Antibody swaps against a PaaI family thioesterase

The target was a PaaI family thioesterase from Alphaproteobacteria. The site combined its N-terminal helix, a second helix with the following loop, and its C-terminal tail.

Target: MTDHAQSFLDIGMTQPSQSSQTLGFKLIEMDIKAGTAKVSFEGKPEFANPTGYIQGGFLSAMLDDVMGMMAMLKVAPKAFASTVDLHVHYLRPVRVGQIIVEARITNKGPTIMFAEADLFDCRGKISAKATSALAITALRIKSA

Starting antibody Fv: VH: EVQLVESGGGLIQPGGSLRLSCAASGFTFSKYNFSWVRQAPGKGLEWVSVIYNNGKTNYADSVKGRFTISRDNSKNTLYLQMSSLRAEDTAVYYCARKEFGPLLYWGQGTMVTVSS VL: DIQMTQSPFTLSASVGDRVTITCRASQSIGGYLNWYQQKPGKAPKLLIYAADVLVSGVPSRFSGSESGTDFTLTISSLQPEDFATYYCQQSFTPTITFGQGTKVEIK

Computed backbone of the complex, before any changes:
Amino acid sequence: MTDHAQSFLDIGMTQPSQSSQTLGFKLIEMDIKAGTAKVSFEGKPEFANPTGYIQGGFLSAMLDDVMGMMAMLKVAPKAFASTVDLHVHYLRPVRVGQIIVEARITNKGPTIMFAEADLFDCRGKISAKATSALAITALRIKSA
Amino acid sequence: EVQLVESGGGLIQPGGSLRLSCAASGFTFSKYNFSWVRQAPGKGLEWVSVIYNNGKTNYADSVKGRFTISRDNSKNTLYLQMSSLRAEDTAVYYCARKEFGPLLYWGQGTMVTVSS
Amino acid sequence: DIQMTQSPFTLSASVGDRVTITCRASQSIGGYLNWYQQKPGKAPKLLIYAADVLVSGVPSRFSGSESGTDFTLTISSLQPEDFATYYCQQSFTPTITFGQGTKVEIK
């Protein structure tokens, strides 16, 4: 168990992290039981290259943010989830503007779960897709 | 062995100030988050304040603006600075270490009595 | 703030009885509910976290359950050392809150 896991669980799941706030995270809808979420992000000018397209690394951060959040909410407070891999396919260039990410938990076992996410540009065109595997670590508390 | 030991309680007049200390041992203090919880005589538990290892704090509405939680990681010590004390602040004050939400390790408590 | 409504406030029981204490959250707290036992003159002791996970070393006669915003603590066969006050506590938000407590007394 890491200091980050303790802080995340202690602060509660309703407050976006500083990195999520930097990306312009706004929750649109979420169903913890179904393992699904829809989130809005800001494709800010400072994320863009000189041609006005958002750098792929920021798009990957947005995709990872939603999949990681859903994974944590699915297993907390009995466990926490840690990203093991992130695979992103960039399908179309994304301009400055609103970005929508839809994520879902696709499979969950006792020690690992899998998630998928789709990223949409401001015109609603699917522009990136991601998959992720996340390790599940049980949280154990012992009496003094 | 994890230990938390409160000190600094006592009798104080309304409007006065008092600083409580919580000395910690048996673990890496800087890694953990802490709360103060109080209990008026014969009453239930009331959360007072929390401090996280990233420096963020939060307070119960009943003490906001009057109490300040702080930590000194070099001394393994948690503090509660109380000011503008009122009779309803009379309670045993516990410090506790958070464990992914719950409060597993508690001190013995220190009594604060606010009375003229 | 999330209000935790605990009932009953006082419960009289005999050794061997099955005891059930309830706690209701004013909104969804996602299973972030903890149970504490407190004996006179002592600090509270954590019994159950995450609504239904027994802390290691706590007797197996203690158990927890949840249904929506309703949470229960059950003692399957009350023992003499279980006469105490029990508190629920939500840890979903930074402004954590306790229920008012349930005193379990000898009948």

All structures and outcomes here were computed, not measured. Numbering is sequential along each chain. Antibody residues are labelled heavy-chain or light-chain, and their contact partners are always the target's.

1. Light-chain p.Thr93Ser removed a methyl group from a CDR-L3 residue with no steady target contact. The mutant ranked about level with the start, which remained the working design. Serine made no lasting contact either.

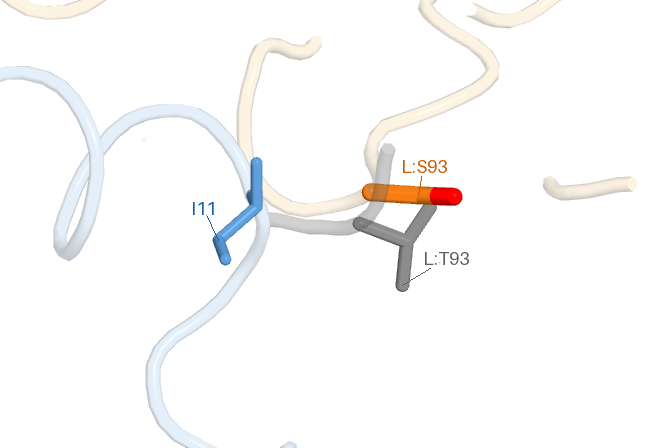
Light-chain p.Thr93Ser near target Ile11, with the old side chain gray, the new one orange and target residues blue. Each close-up shows one of several predicted models, with close polar atoms joined by dashes; some don't hold up in repeat predictions, and the text doesn't count them.

2. Heavy-chain p.Asn53Ser and p.Phe100Leu came with light-chain p.Asp52Glu and p.Val53Tyr. The asparagine had hydrogen-bonded to Ser7, the phenylalanine had rested against Ala5, Gln6, Leu9 and Leu139, and the aspartate and valine had both met Lys78. The mutant scored below the working design and was dropped. No reliable pose emerged to show which swap mattered.

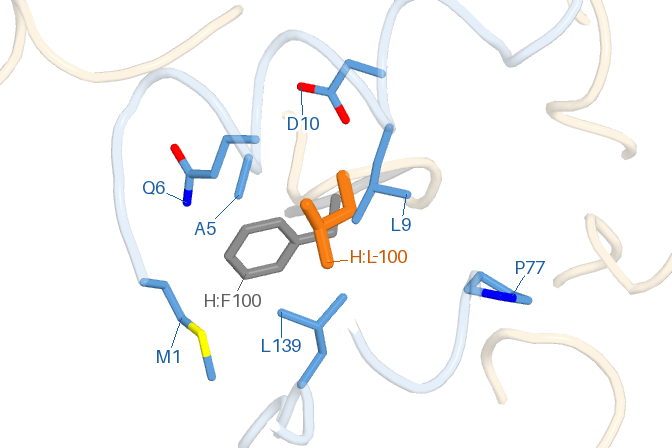
Heavy-chain p.Phe100Leu on the earlier pose, with target Ala5, Gln6, Leu9 and Leu139.

3. Light-chain p.Gly31Ser added a side chain where CDR-L1 had only grazed Pro77. Predicted affinity rose, and this became the working design. Serine sat against Pro77, probably filling a small gap beside its ring.

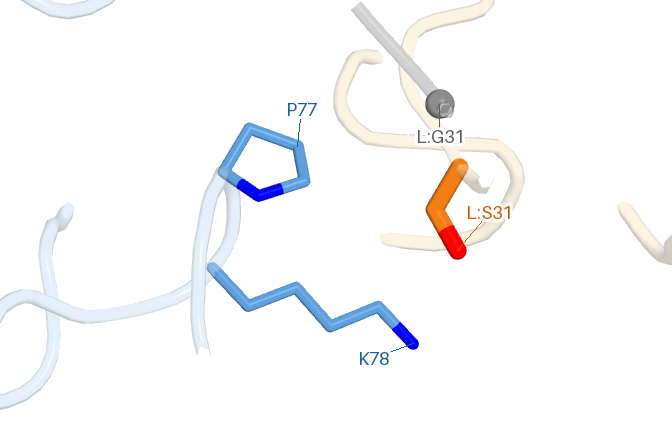
Light-chain p.Gly31Ser with target Pro77 and Lys78.

4. Heavy-chain p.Phe100Asp replaced a CDR-H3 ring that lay against Leu139. The calculation strongly disfavored it, and phenylalanine stayed. The pose was uncertain, but a short, charged side chain likely made a poor partner for leucine.

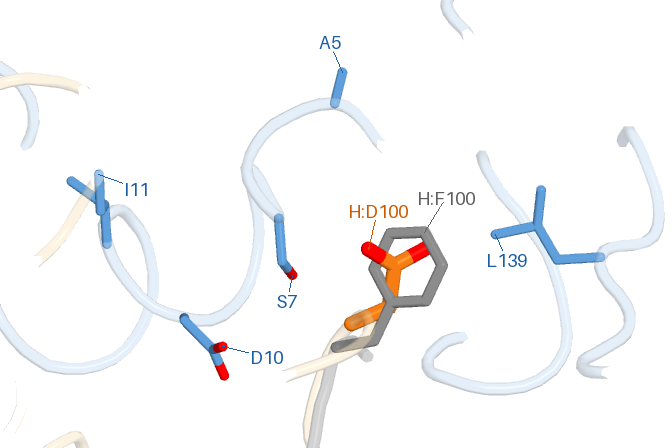
Heavy-chain p.Phe100Asp with target Asp10, Ile11 and Leu139.

5. This mutant combined light-chain p.Tyr32Leu, p.Tyr49Val, p.Thr93Tyr and p.Pro94Ser. The first tyrosine had covered Ala76 and Pro77, while the second had touched Arg140 and Ile141 and hydrogen-bonded to the Leu139 and Ile141 backbone. The other two lacked steady contacts. It ranked far lower and was discarded, with no dependable pose. Losing both rings was a plausible cause, though neither swap was tested alone.

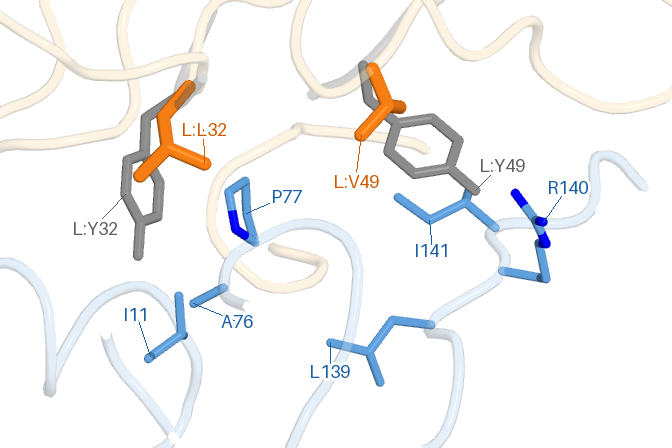
Light-chain p.Tyr32Leu and p.Tyr49Val on the earlier pose, with target Ala76, Pro77 and Ile141.

6. Heavy-chain p.Pro102Lys and p.Leu104Gly joined light-chain p.Asp52Tyr and p.Ser56Ile. The proline had brushed Ile141, the leucine had leaned on it, the aspartate had formed a salt bridge with Lys78, and the serine had touched Lys142. Predicted affinity fell sharply, and none was kept. No placement was trustworthy, but removing both a charge pair and a nonpolar contact may have contributed.

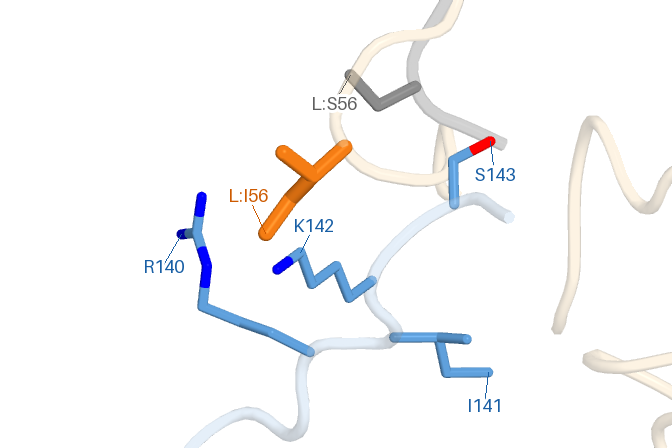
Light-chain p.Ser56Ile with target Ile141, Lys142 and Ser143.

7. Heavy-chain p.Gly101Leu and light-chain p.Ser56Arg altered residues that had skimmed Asp10 and contacted Lys142, respectively. The pair was predicted to be harmless but no better, and was not adopted. Leucine met Asp10 and the arginine's backbone hydrogen-bonded to Ser143, while light-chain Tyr49 lost Arg140. Gains and losses may have cancelled.

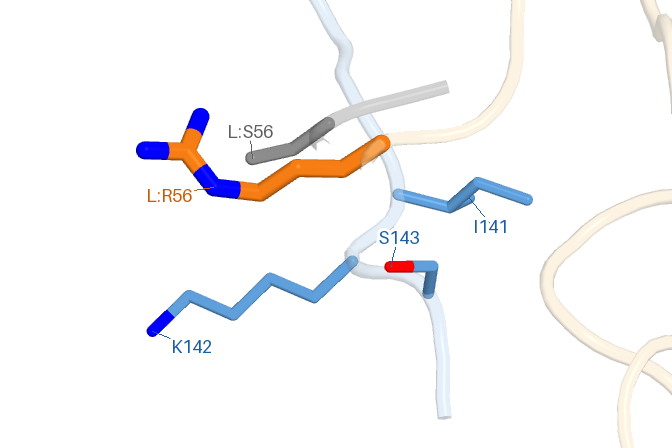
Light-chain p.Ser56Arg with target Ile141, Lys142 and Ser143.

8. Heavy-chain p.Gly101Tyr and p.Pro102Ser changed CDR-H3 neighbors that had been in faint contact with Asp10 and Ile141, respectively. The calculation favored this mutant, making it the working design. Tyrosine reached Pro77 and Leu139, serine only grazed Ile141, and heavy-chain Tyr52 regained a hydrogen bond to the Asp10 backbone. The ring plausibly helped by spanning two nonpolar residues, although the swaps were not separated.

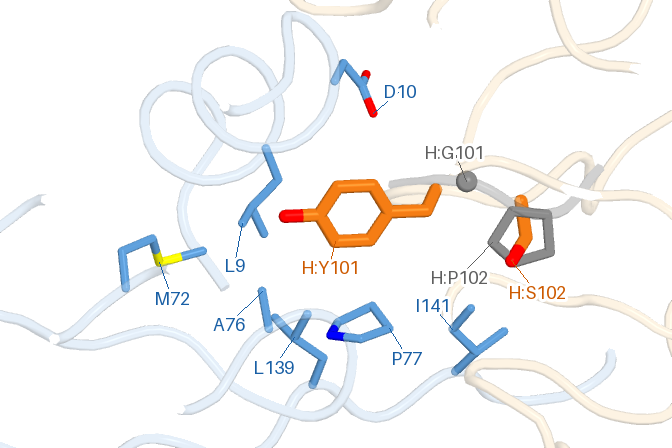
Heavy-chain p.Gly101Tyr and p.Pro102Ser with target Asp10, Pro77, Leu139 and Ile141.

9. Heavy-chain p.Asn53Ala and p.Tyr101Val accompanied light-chain p.Ser31Asp and p.Tyr32Val. The asparagine no longer had a steady partner. The other three had all touched Pro77, with the tyrosines also reaching Leu139 and Ala76, respectively. The mutant scored far below the working design and was abandoned. Its pose was unresolved, perhaps because so much packing around Pro77 changed at once.

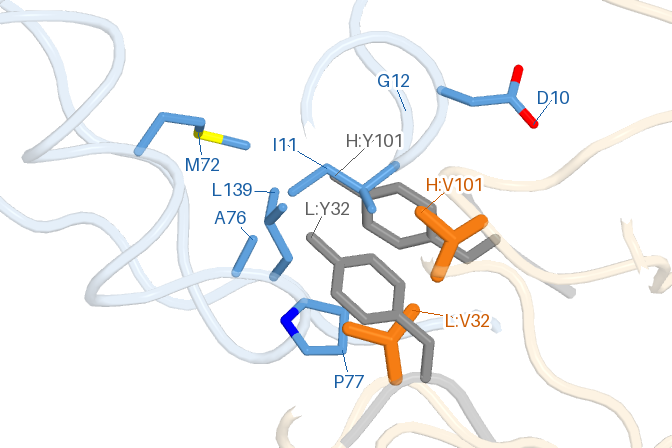
Heavy-chain p.Tyr101Val and light-chain p.Tyr32Val with target Ala76, Pro77 and Leu139.

10. Heavy-chain p.Phe100Leu returned alone, replacing a ring that now touched Leu139 and Ile141. It was predicted to be harmful, so phenylalanine remained. Leucine merely brushed Met72, and heavy-chain Glu99 lost Ile141, though heavy-chain Tyr101 gained Ala76. Together with the aspartate result, this suggested that the position needed a broad ring as well as nonpolar character.

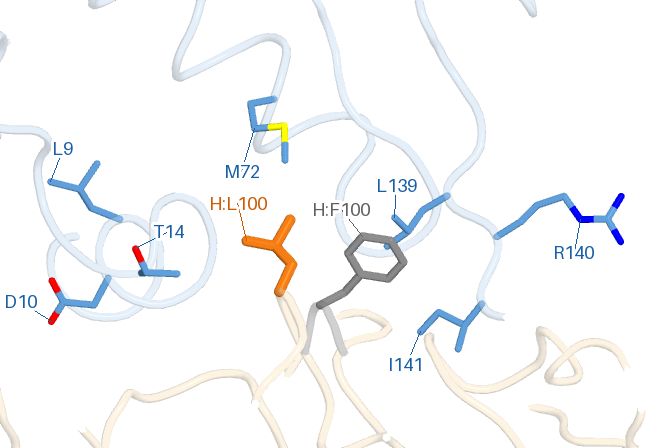
Heavy-chain p.Phe100Leu with target Met72, Leu139 and Ile141.

11. Heavy-chain p.Tyr101Gln exchanged the ring lying on Pro77 and Leu139 for a flexible amide. The mutant ranked lower, and tyrosine was retained. Glutamine made only glancing contact with Asp10 and Met13, supporting the idea that the ring's nonpolar packing mattered.

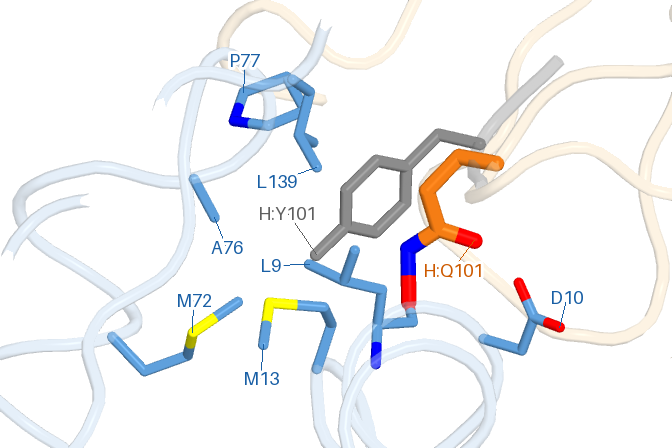
Heavy-chain p.Tyr101Gln with target Asp10, Met13, Pro77 and Leu139.

12. Heavy-chain p.Tyr52Pro came with light-chain p.Tyr32Glu, p.Val53Asn and p.Pro94Tyr. The heavy-chain tyrosine had hydrogen-bonded to the Asp10 backbone and touched Ile11. The light-chain tyrosine had covered Ala76 and Pro77, the valine had met Lys78, and the proline had no stable partner. The set was strongly disfavored by the calculation and left behind. No convincing pose formed, possibly because tyrosines were lost from two separate patches.

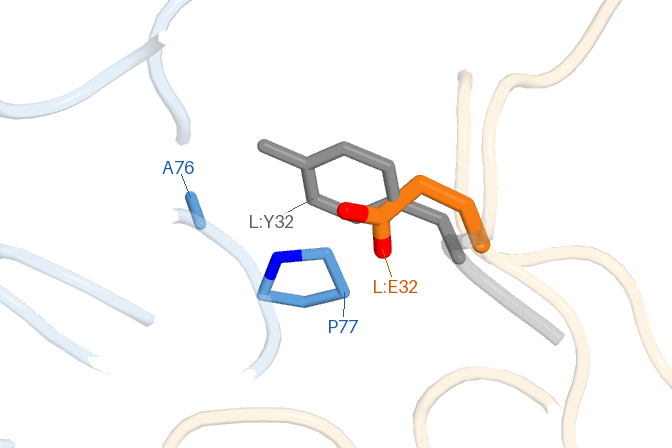
Light-chain p.Tyr32Glu on the earlier pose, with target Ala76 and Pro77.

13. Heavy-chain p.Tyr101Ile and p.Tyr105Trp were combined with light-chain p.Tyr49Glu and p.Ala50Trp. In order, the old residues had contacted Pro77 and Leu139, Ala144, the stretch from Leu139 to Ile141, and Pro77 and Lys78. Predicted affinity fell steeply, leaving the working design unchanged. Without a credible pose, lost ring contacts and crowding by tryptophan both remained possible explanations.

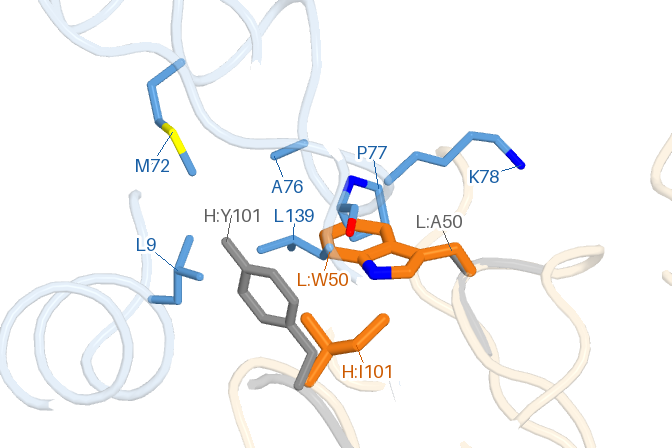
Light-chain p.Ala50Trp and heavy-chain p.Tyr101Ile on the earlier pose, with target Pro77, Lys78 and Leu139.

14. Heavy-chain p.Asn54Ser joined light-chain p.Val53Gly, p.Phe92Tyr and p.Pro94Ala. Only the valine had held a steady contact, with Lys78. This mutant ranked higher and became the working design. The tyrosine lay against His4 and hydrogen-bonded to it, while light-chain Glu66 gained a salt bridge with Lys78. Serine grazed Gln15, alanine grazed Ile11, and glycine had no lasting partner. Either new polar interaction could have helped, but no single swap could be credited.

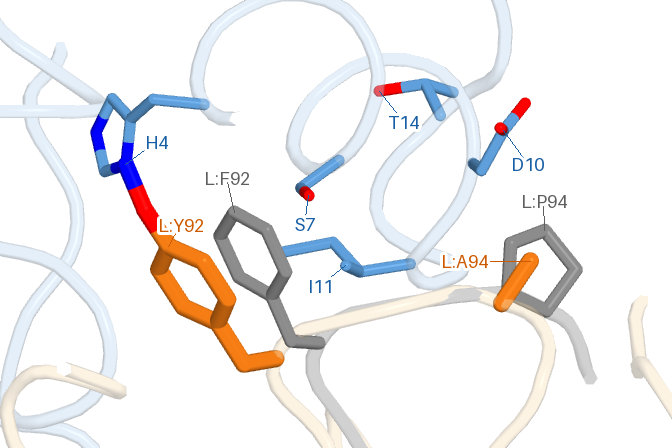
Light-chain p.Phe92Tyr and p.Pro94Ala with target His4 and Ile11.

15. Heavy-chain p.Asn58Asp accompanied light-chain p.Ser31Gly, p.Ser91Asp and p.Tyr92Ser. The asparagine had lacked a steady contact, the serines had met Pro77 and, faintly, Ile11, and the tyrosine had engaged His4. The mutant ranked much lower and was set aside, with its pose in doubt. Giving up the Pro77 and His4 contacts may have hurt, as may adding two negative charges.

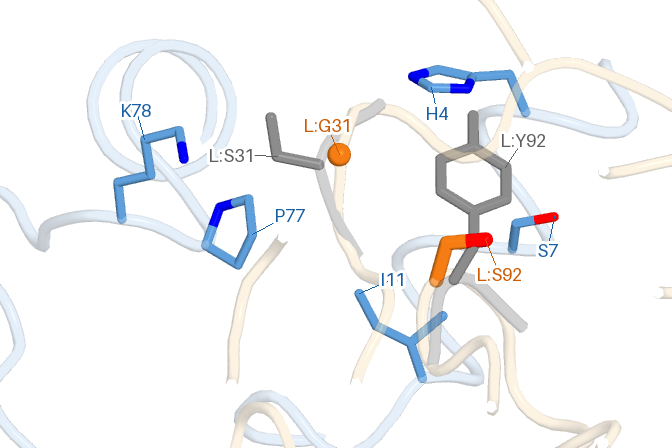
Light-chain p.Tyr92Ser and p.Ser31Gly on the earlier pose, with target His4 and Pro77.

Mutant 14 was the best overall, ranking far above the start with a moderately confident predicted interface. It carried heavy-chain p.Asn54Ser, p.Gly101Tyr and p.Pro102Ser, plus light-chain p.Gly31Ser, p.Val53Gly, p.Phe92Tyr and p.Pro94Ala.

Final design: VH: EVQLVESGGGLIQPGGSLRLSCAASGFTFSKYNFSWVRQAPGKGLEWVSVIYNSGKTNYADSVKGRFTISRDNSKNTLYLQMSSLRAEDTAVYYCARKEFYSLLYWGQGTMVTVSS VL: DIQMTQSPFTLSASVGDRVTITCRASQSIGSYLNWYQQKPGKAPKLLIYAADGLVSGVPSRFSGSESGTDFTLTISSLQPEDFATYYCQQSYTATITFGQGTKVEIK

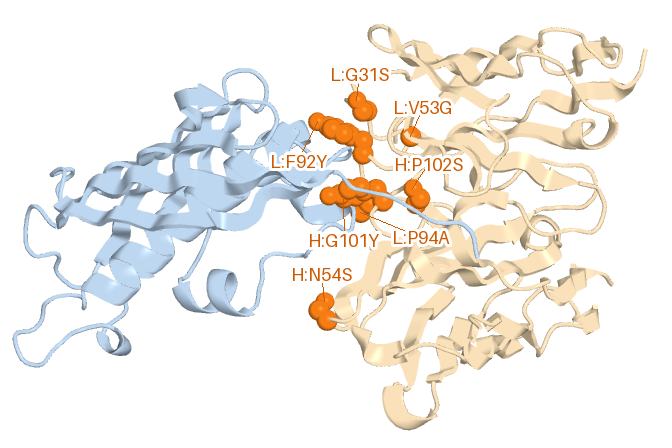
The final complex, with the target pale blue, the antibody pale orange and side chains differing from the start as orange spheres.

The predictions favored covering the target's nonpolar Pro77, Leu139 and Ile141. Single swaps supported aromatic rings at heavy-chain Phe100 and Tyr101, and serine over glycine at light-chain position 31.

Other preferences rested on modelled contacts and combined swaps. These pointed to light-chain Tyr32 over Ala76 and Pro77, heavy-chain Leu104 against Ile141, and light-chain Ala50 staying small. Tyrosines suited sites offering hydrogen bonds: light-chain Tyr49 at the tail backbone, light-chain Tyr92 at His4, and heavy-chain Tyr52 at the Asp10 backbone. Acidic light-chain Asp52 and Glu66 complemented Lys78. Above all, the predictions argued against trading the interface rings for smaller or charged side chains.